Q: A glutamate on one helix of the target, a chorismate mutase family protein from the Terrabacteria group, meets three CDR2 residues of the starting nanobody.

Target: MPVGNTAPLEALRGELDRIDEQLLDIIRRRIECCVRIADHKRENGVPMMQPHRIGIVQQRAAEYGAAHHVDRDFLRRLYEVIIEETCRVEDLVIAGDIAFPATGGGSIPE

Starting nanobody: QVQLQESGGGLVQAGGSLRLSCAASGSLGFNYRMGWYRQAPGKQRELVAAIYSLGTINYANSVKGRFTISRDNAANTVYLQMNSLKPEDTAVYYCNVKLTDARGDYIDYWGQGTQVTVSS

Folding the sequences together gives this model.
């Protein structure tokens, strides 16, 4: 009795592992980028934002979901989680409780 | 626009308790953090406690175990229960609401502050 052909399943599992590595790295980089932008604005007196601009990225995510068959409510909730964690990290950086491992200079390239 | 109305400060003996309240009005959206800061004379303003949009909580180490932050989402109100108060807790306490977006940009709104004085 064959145990089953596991090579196609193992290939799919390997693909998923690579996707997960990319996903985790992208989330980390996204948080870091947002914090660096906020740092730059604070250090240089650049206005943060107007209240009526809140939600624009979530709207774009919903449009992406509609175009690519990813549920809109799922993407909205995903971004809420990402935004909450970004806010928490920003608070810790501002308080001096953590710092990014990074060189000085700080500016985000154009 | 967000307006903040604070209450609950005052004079209390060491070891006592106070409860601060802050009601927020206006449009808050889904991605906001509510919290309390304090500033003692000659010191920088410091974060005391924050409750984030999905319910994560952060406390300053100096108040852990003594202070409790909570929120009533229906009333857009945040509370700070301060127990086992020490003279070192004497400060002006400020309610803060931070509105954030997905890019990490934010706007802070501040209350007027309420004095908490802890006598020995």

How should I read what follows?

A: All structures and outcomes here are computed predictions, not laboratory measurements. Numbering runs sequentially along each chain, without antibody conventions. Mutated residues are the nanobody's, and their partners, like that glutamate, Glu84, are the target's.

Q: In CDR3, Ile107 rests against Met49 and Pro51 of a target loop and helix. What does Ile107Val do?

A: It is predicted to be neutral and is not kept. Valine touches Met48 and Met49, apparently trading one nonpolar contact for another.

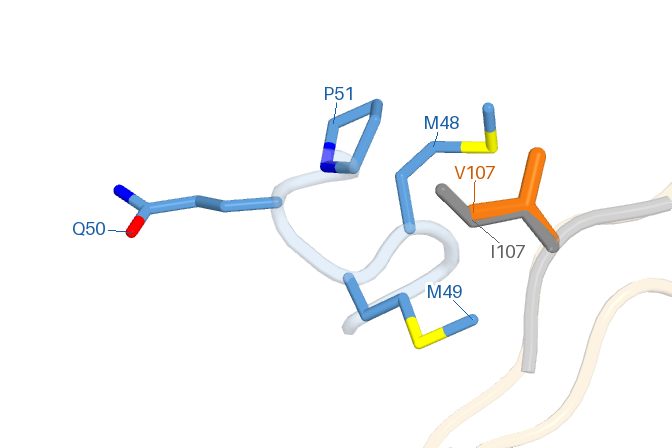
Ile107Val near Met48, Met49 and Pro51, with the old side chain gray, the new one orange and target residues blue. These views use one predicted model apiece and draw its polar contacts as dashes; a bond that most other predictions lack is treated as absent in the text.

Q: Asp101, also in CDR3, lies against Met49. What about Asp101Asn?

A: This variant is predicted to bind more tightly and becomes the current lead. Asparagine only grazes Arg53 and Val57, while the nanobody's Tyr106 gains Glu90. A neutral amide may be easier to bury than a carboxylate.

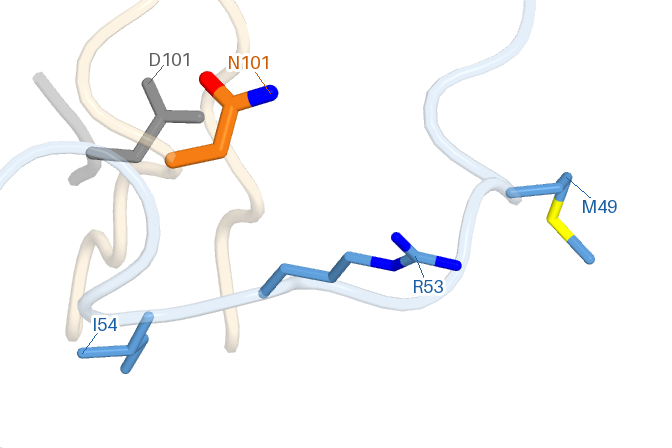
Asp101Asn beside Met49, Arg53 and Ile54.

Q: CDR1's Leu28 has no steady partner. In CDR2, Leu54 touches Glu80, Val81 and Glu84, and Thr56 hydrogen-bonds to Glu84. How do Leu28Arg, Leu54His and Thr56Ile fare?

A: They are predicted to be very harmful, and no reliable pose emerges. Disturbing two partners of Glu84 may be responsible.

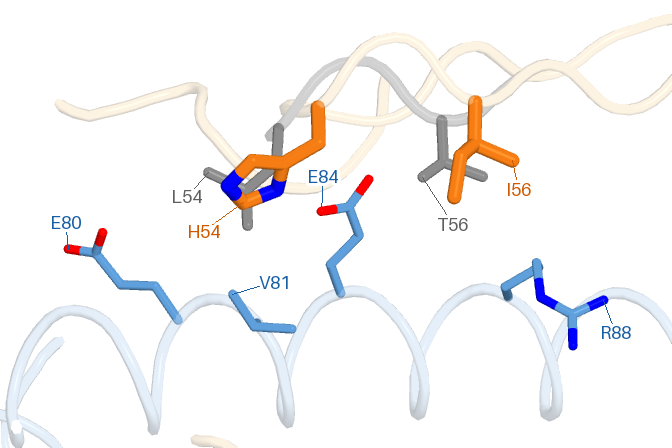
Leu54His and Thr56Ile near Glu80, Val81 and Glu84.

Q: Ala102 in CDR3 touches Val57 and Ile83, and its backbone hydrogen-bonds to Arg30. And Ala102Ile?

A: Predicted binding is weaker. Isoleucine keeps those contacts and adds Tyr79, but the nanobody's Asn31 loses its bond to Gln58. The extra bulk may shift this version of the loop.

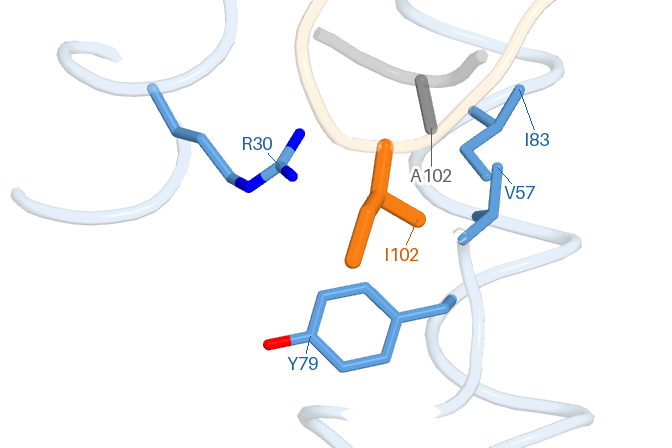
Ala102Ile among Arg30, Val57, Tyr79 and Ile83.

Q: Ser53 grazes Glu84, Leu99 touches Ile54, and Asp105 forms a salt bridge with Lys41. What follows from Ser53Thr, Leu99Gln and Asp105Arg?

A: The result is a much poorer predicted binder, with no dependable pose. Arginine could repel Lys41, though no mutation is isolated.

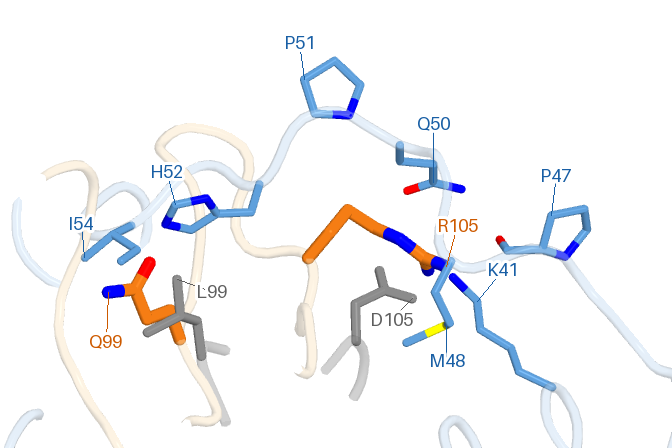
Asp105Arg and Leu99Gln, overlaid on the earlier pose near Lys41, Pro51 and Ile54.

Q: Asn31 contacts Ile54 and Gln58, Thr56 bonds to Glu84, and Gly104 skims Cys34, Ile37 and Ala38. What of Asn31Thr, Thr56Asn and Gly104Phe?

A: They are predicted to destabilize the complex greatly. Phenylalanine reaches Cys34, Ala38, Thr86, Cys87 and Glu90, but the hydrogen bonds from the nanobody's Gly55 and position 56 to Glu84 vanish, as does its Lys98 salt bridge to Asp91. The polar losses may outweigh the new packing.

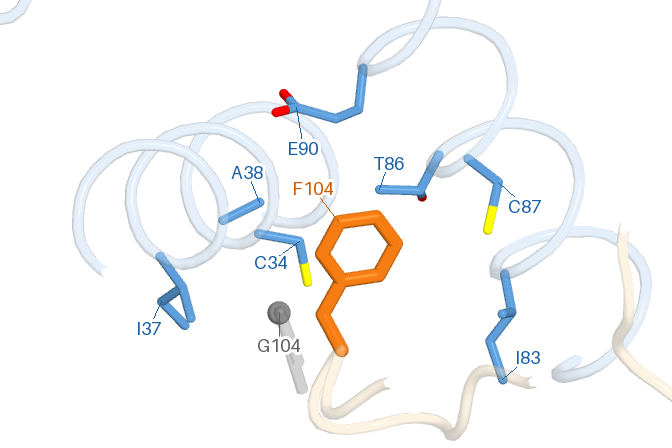
Gly104Phe among Cys34, Ala38, Thr86, Cys87 and Glu90.

Q: CDR2's Tyr52 lies along Glu84, Cys87 and Arg88 and hydrogen-bonds to Asp91. What does Tyr52Phe change?

A: It is predicted to be strongly deleterious. The ring keeps its other partners but loses Asp91, as does the nanobody's framework residue Leu47. The hydroxyl probably anchors this arrangement of CDR2.

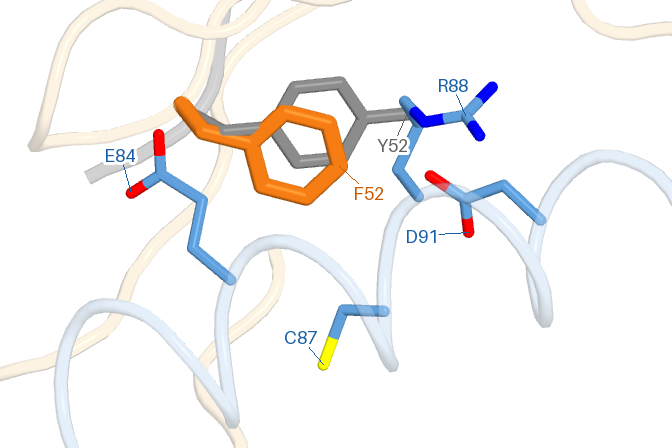
Tyr52Phe beside Glu84, Cys87, Arg88 and Asp91.

Q: Gly104 barely meets the target, Tyr106 touches Ala38, Cys87 and Glu90, and Ile107 now just brushes Gln50. How about Gly104Leu, Tyr106Ser and Ile107Phe?

A: Together they are predicted to be beneficial, giving a new lead. Leu104 nestles against Cys34, Ile37, Thr86 and Glu90, its backbone bonding to Lys41. Ser106 pairs backbones with Met49, and Phe107 covers Met48 and Pro51. Burying more nonpolar surface plausibly helps, but the credit is shared.

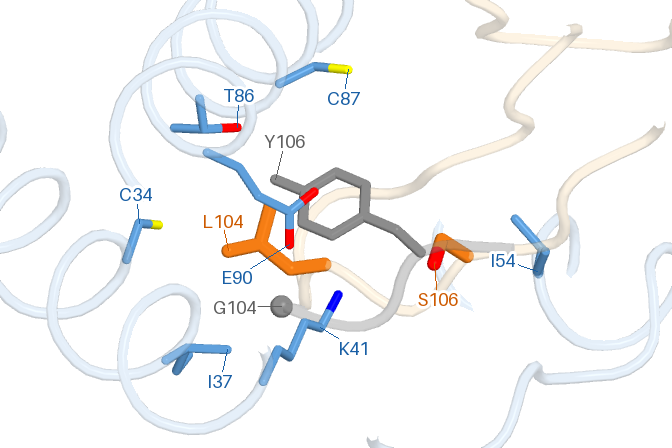
Gly104Leu and Tyr106Ser near Cys34, Ile37, Lys41 and Thr86.

Q: Ser53 grazes Glu84, Thr100 touches Cys87, Ala102 meets Arg30, Tyr79 and Ile83, and Ser106 bonds to Met49. What comes of Ser53Ala, Thr100Met, Ala102Ile and Ser106Tyr?

A: This better predicted binder takes over as the current lead. Ala53 and Met100 keep the same partners, and Ile102 adds Ile82. Tyr106 keeps the backbone pairing, now lies against Lys41, Pro47 and Met48, and hydrogen-bonds to Val46's backbone. The remodelled CDR3 seems to offer tyrosine a new site.

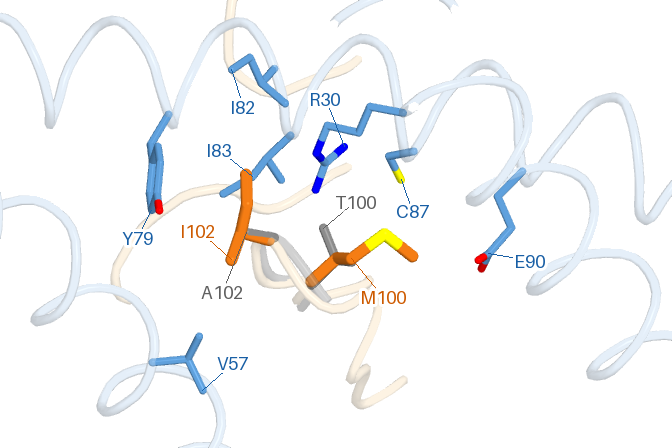
Ala102Ile and Thr100Met near Arg30, Tyr79, Ile82 and Cys87.

Q: Tyr52 bonds to Asp91, while Gly55 and Thr56 bond to Glu84. What about Tyr52Trp, Gly55Arg and Thr56Val?

A: The set is predicted to be harmless but no improvement, so the lead stays. Tryptophan leaves Asp91 for Ile83, Glu84 and Cys87, valine has no steady partner, and arginine forms a salt bridge with Glu84. The larger ring and new charge pair may offset the lost hydrogen bonds.

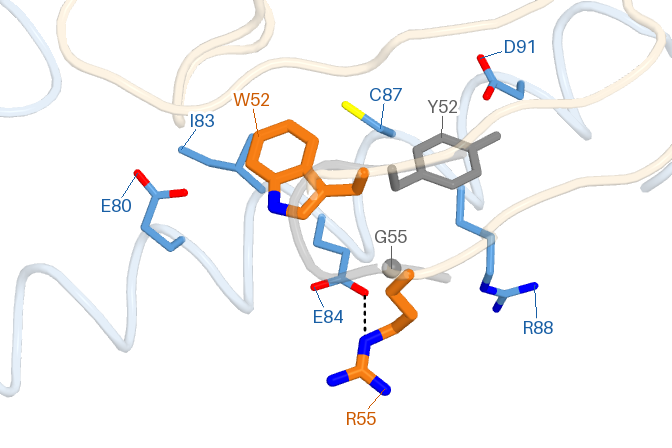
Tyr52Trp and Gly55Arg near Ile83, Glu84, Cys87 and Asp91.

Q: Ala53 grazes Glu84, and Asn101 now bonds to the backbone of the target's Ile54. Ile102 sits among Arg30, Tyr79, Ile82 and Ile83, and Phe107 covers Met48, Gln50 and Pro51. What of Ala53Ser, Asn101Asp, Ile102Ala and Phe107Ile?

A: The variant is predicted to bind far more weakly. Aspartate loses the Ile54 bond, Ile107 shifts off Met48, and the nanobody's Tyr106 leaves Lys41 and Pro47. Aspartate's side chain cannot donate a hydrogen bond, which may contribute.

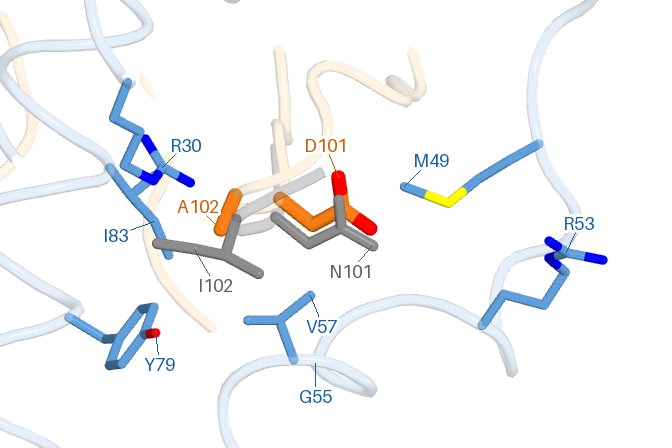
Ile102Ala and Asn101Asp near Arg30, Arg53, Val57 and Ile83.

Q: Leu99 touches Pro51 and Asp105 touches Met49, with Asn101 and Ile102 as before. How do Leu99Gln, Asn101Ser, Ile102Leu and Asp105Lys do?

A: They are predicted to be highly deleterious. Glutamine moves to Ile54 and serine loses the backbone bond, while Leu102 and Lys105 keep similar partners. Serine may be too short, though any of the four could contribute.

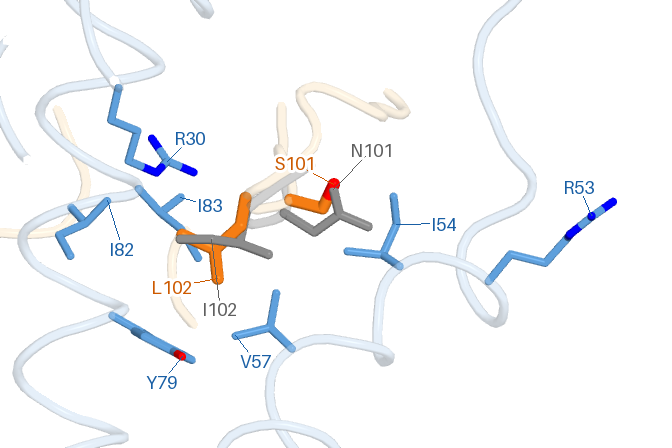
Ile102Leu and Asn101Ser near Ile54, Val57, Tyr79 and Ile82.

Q: CDR1's Phe30 rests on the target's Gly55 and Gln58, Leu104 on Cys34, Ile37 and Thr86, and Tyr106 bonds to Val46. And Phe30Leu, Leu104Ile and Tyr106Phe?

A: These conservative-looking mutations are predicted to be severely harmful, leaving no trustworthy pose. The missing hydroxyl or altered branching might matter.

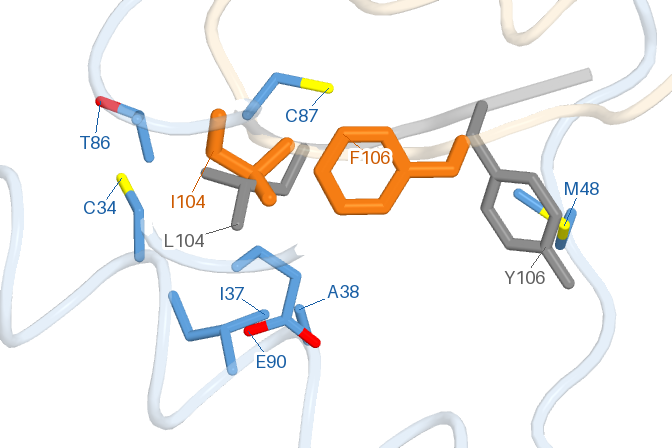
Tyr106Phe and Leu104Ile near Cys34, Ile37, Met48 and Thr86.

Q: The nanobody's Leu54 meets Val81 and Glu84, Asn101 bonds to the target's Ile54, and Phe107 covers Met48 and Pro51. What about Leu54Ile, Asn101Ile and Phe107Tyr?

A: Predicted binding is much weaker, and the pose is uncertain. Losing the amide at 101 is one possible cause.

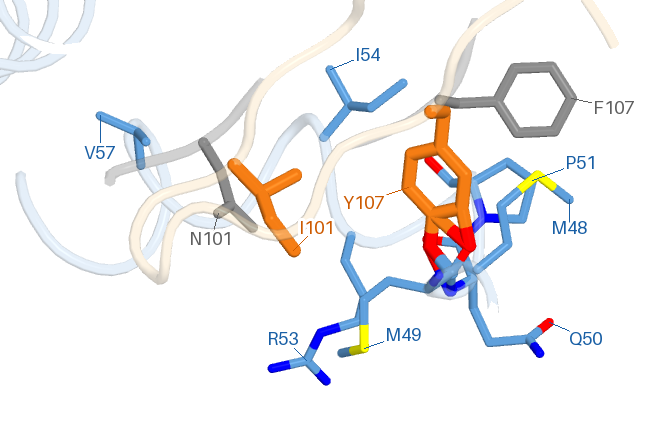
Phe107Tyr and Asn101Ile near Met48, Pro51 and Ile54.

Q: Ile102 contacts Arg30, Tyr79, Ile82 and Ile83. What does Ile102Ala do alone?

A: It is predicted to be neutral, and the lead keeps isoleucine. Alanine loses Ile82 but retains Tyr79, Ile83 and the backbone bond to Arg30. Bulk here seems dispensable, so the earlier four-mutation gain probably came from elsewhere.

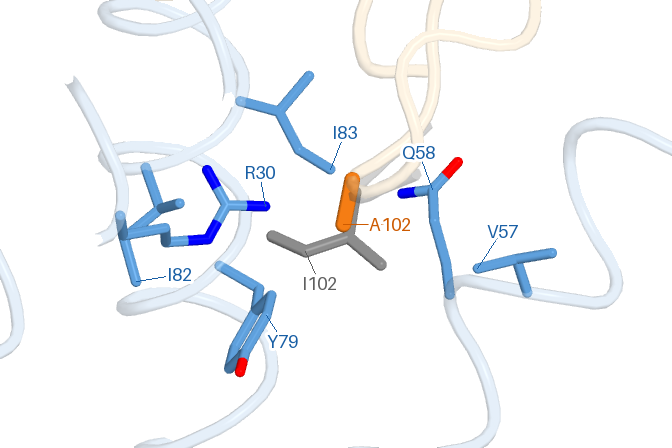
Ile102Ala among Arg30, Tyr79, Ile82 and Ile83.

Q: Tyr106 touches Lys41 and the loop from Val46 to Met49. And Tyr106Ser alone?

A: It is predicted to destabilize the complex. Only the Met49 backbone pairing survives, suggesting that the ring and its hydroxyl contribute, and that the earlier serine variant improved through its other mutations.

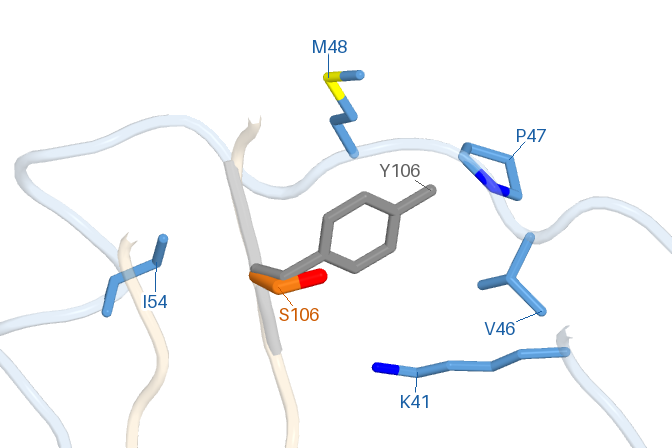
Tyr106Ser beside Lys41, Val46, Pro47 and Met48.

Q: Asn31 touches Glu80 and Ile83, Leu54 meets Val81 and Glu84, Lys98 pairs with Glu90, and Phe107 covers Met48 and Pro51. What of Asn31Thr, Leu54Tyr, Lys98Leu and Phe107Ala?

A: This is a far poorer predicted binder, without a credible pose. Removing both a salt bridge and an aromatic ring could explain it.

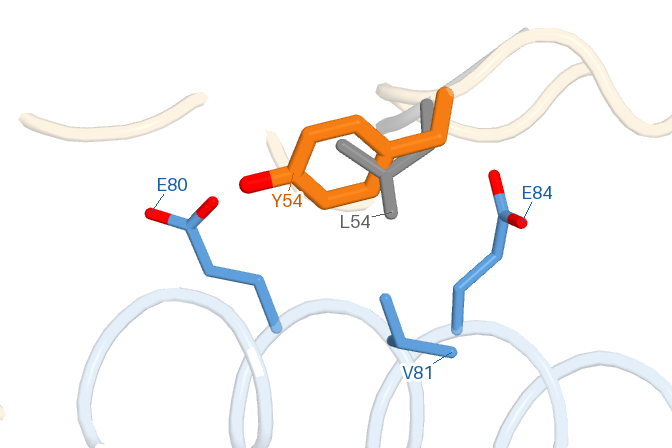
Leu54Tyr, overlaid on the earlier pose near Glu80, Val81 and Glu84.

Q: Which design comes out best?

A: The current lead, carrying Ser53Ala, Thr100Met, Asp101Asn, Ala102Ile, Gly104Leu and Ile107Phe. It is predicted to bind far more tightly than the start, with a confidently modelled interface.

Final nanobody: QVQLQESGGGLVQAGGSLRLSCAASGSLGFNYRMGWYRQAPGKQRELVAAIYALGTINYANSVKGRFTISRDNAANTVYLQMNSLKPEDTAVYYCNVKLMNIRLDYFDYWGQGTQVTVSS

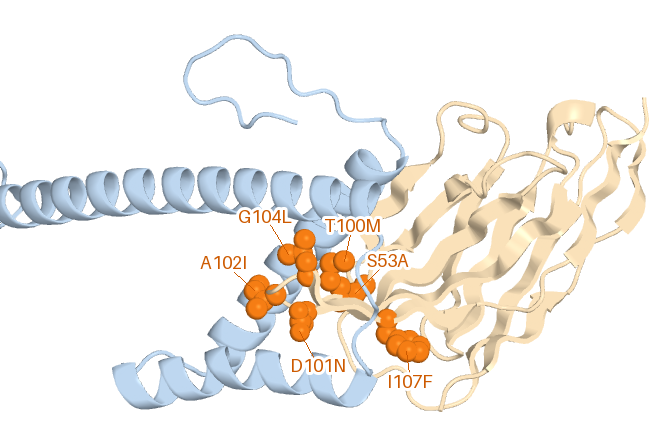
The final complex, with the target pale blue, the nanobody pale orange and side chains that differ from the start as orange spheres.

Q: What does this target want from a binder?

A: The predictions favor polar partners for its acidic helix: the nanobody's Tyr52 and Arg33 for Asp91, Lys98 for Glu90, and hydrogen bonds from positions 54 to 56 for Glu84. In CDR3 they favor a neutral amide at 101 and tyrosine at 106 against the target loop. Leucine at 104 and phenylalanine at 107 cover nonpolar patches, though neither is tested alone. Position 102 bonds to Arg30 through its backbone and needs only alanine.

They disfavor phenylalanine at 52, aspartate at 101 and serine at 106. Replacing Leu54 or making 105 positive also looks risky, although that evidence comes only from combined mutations.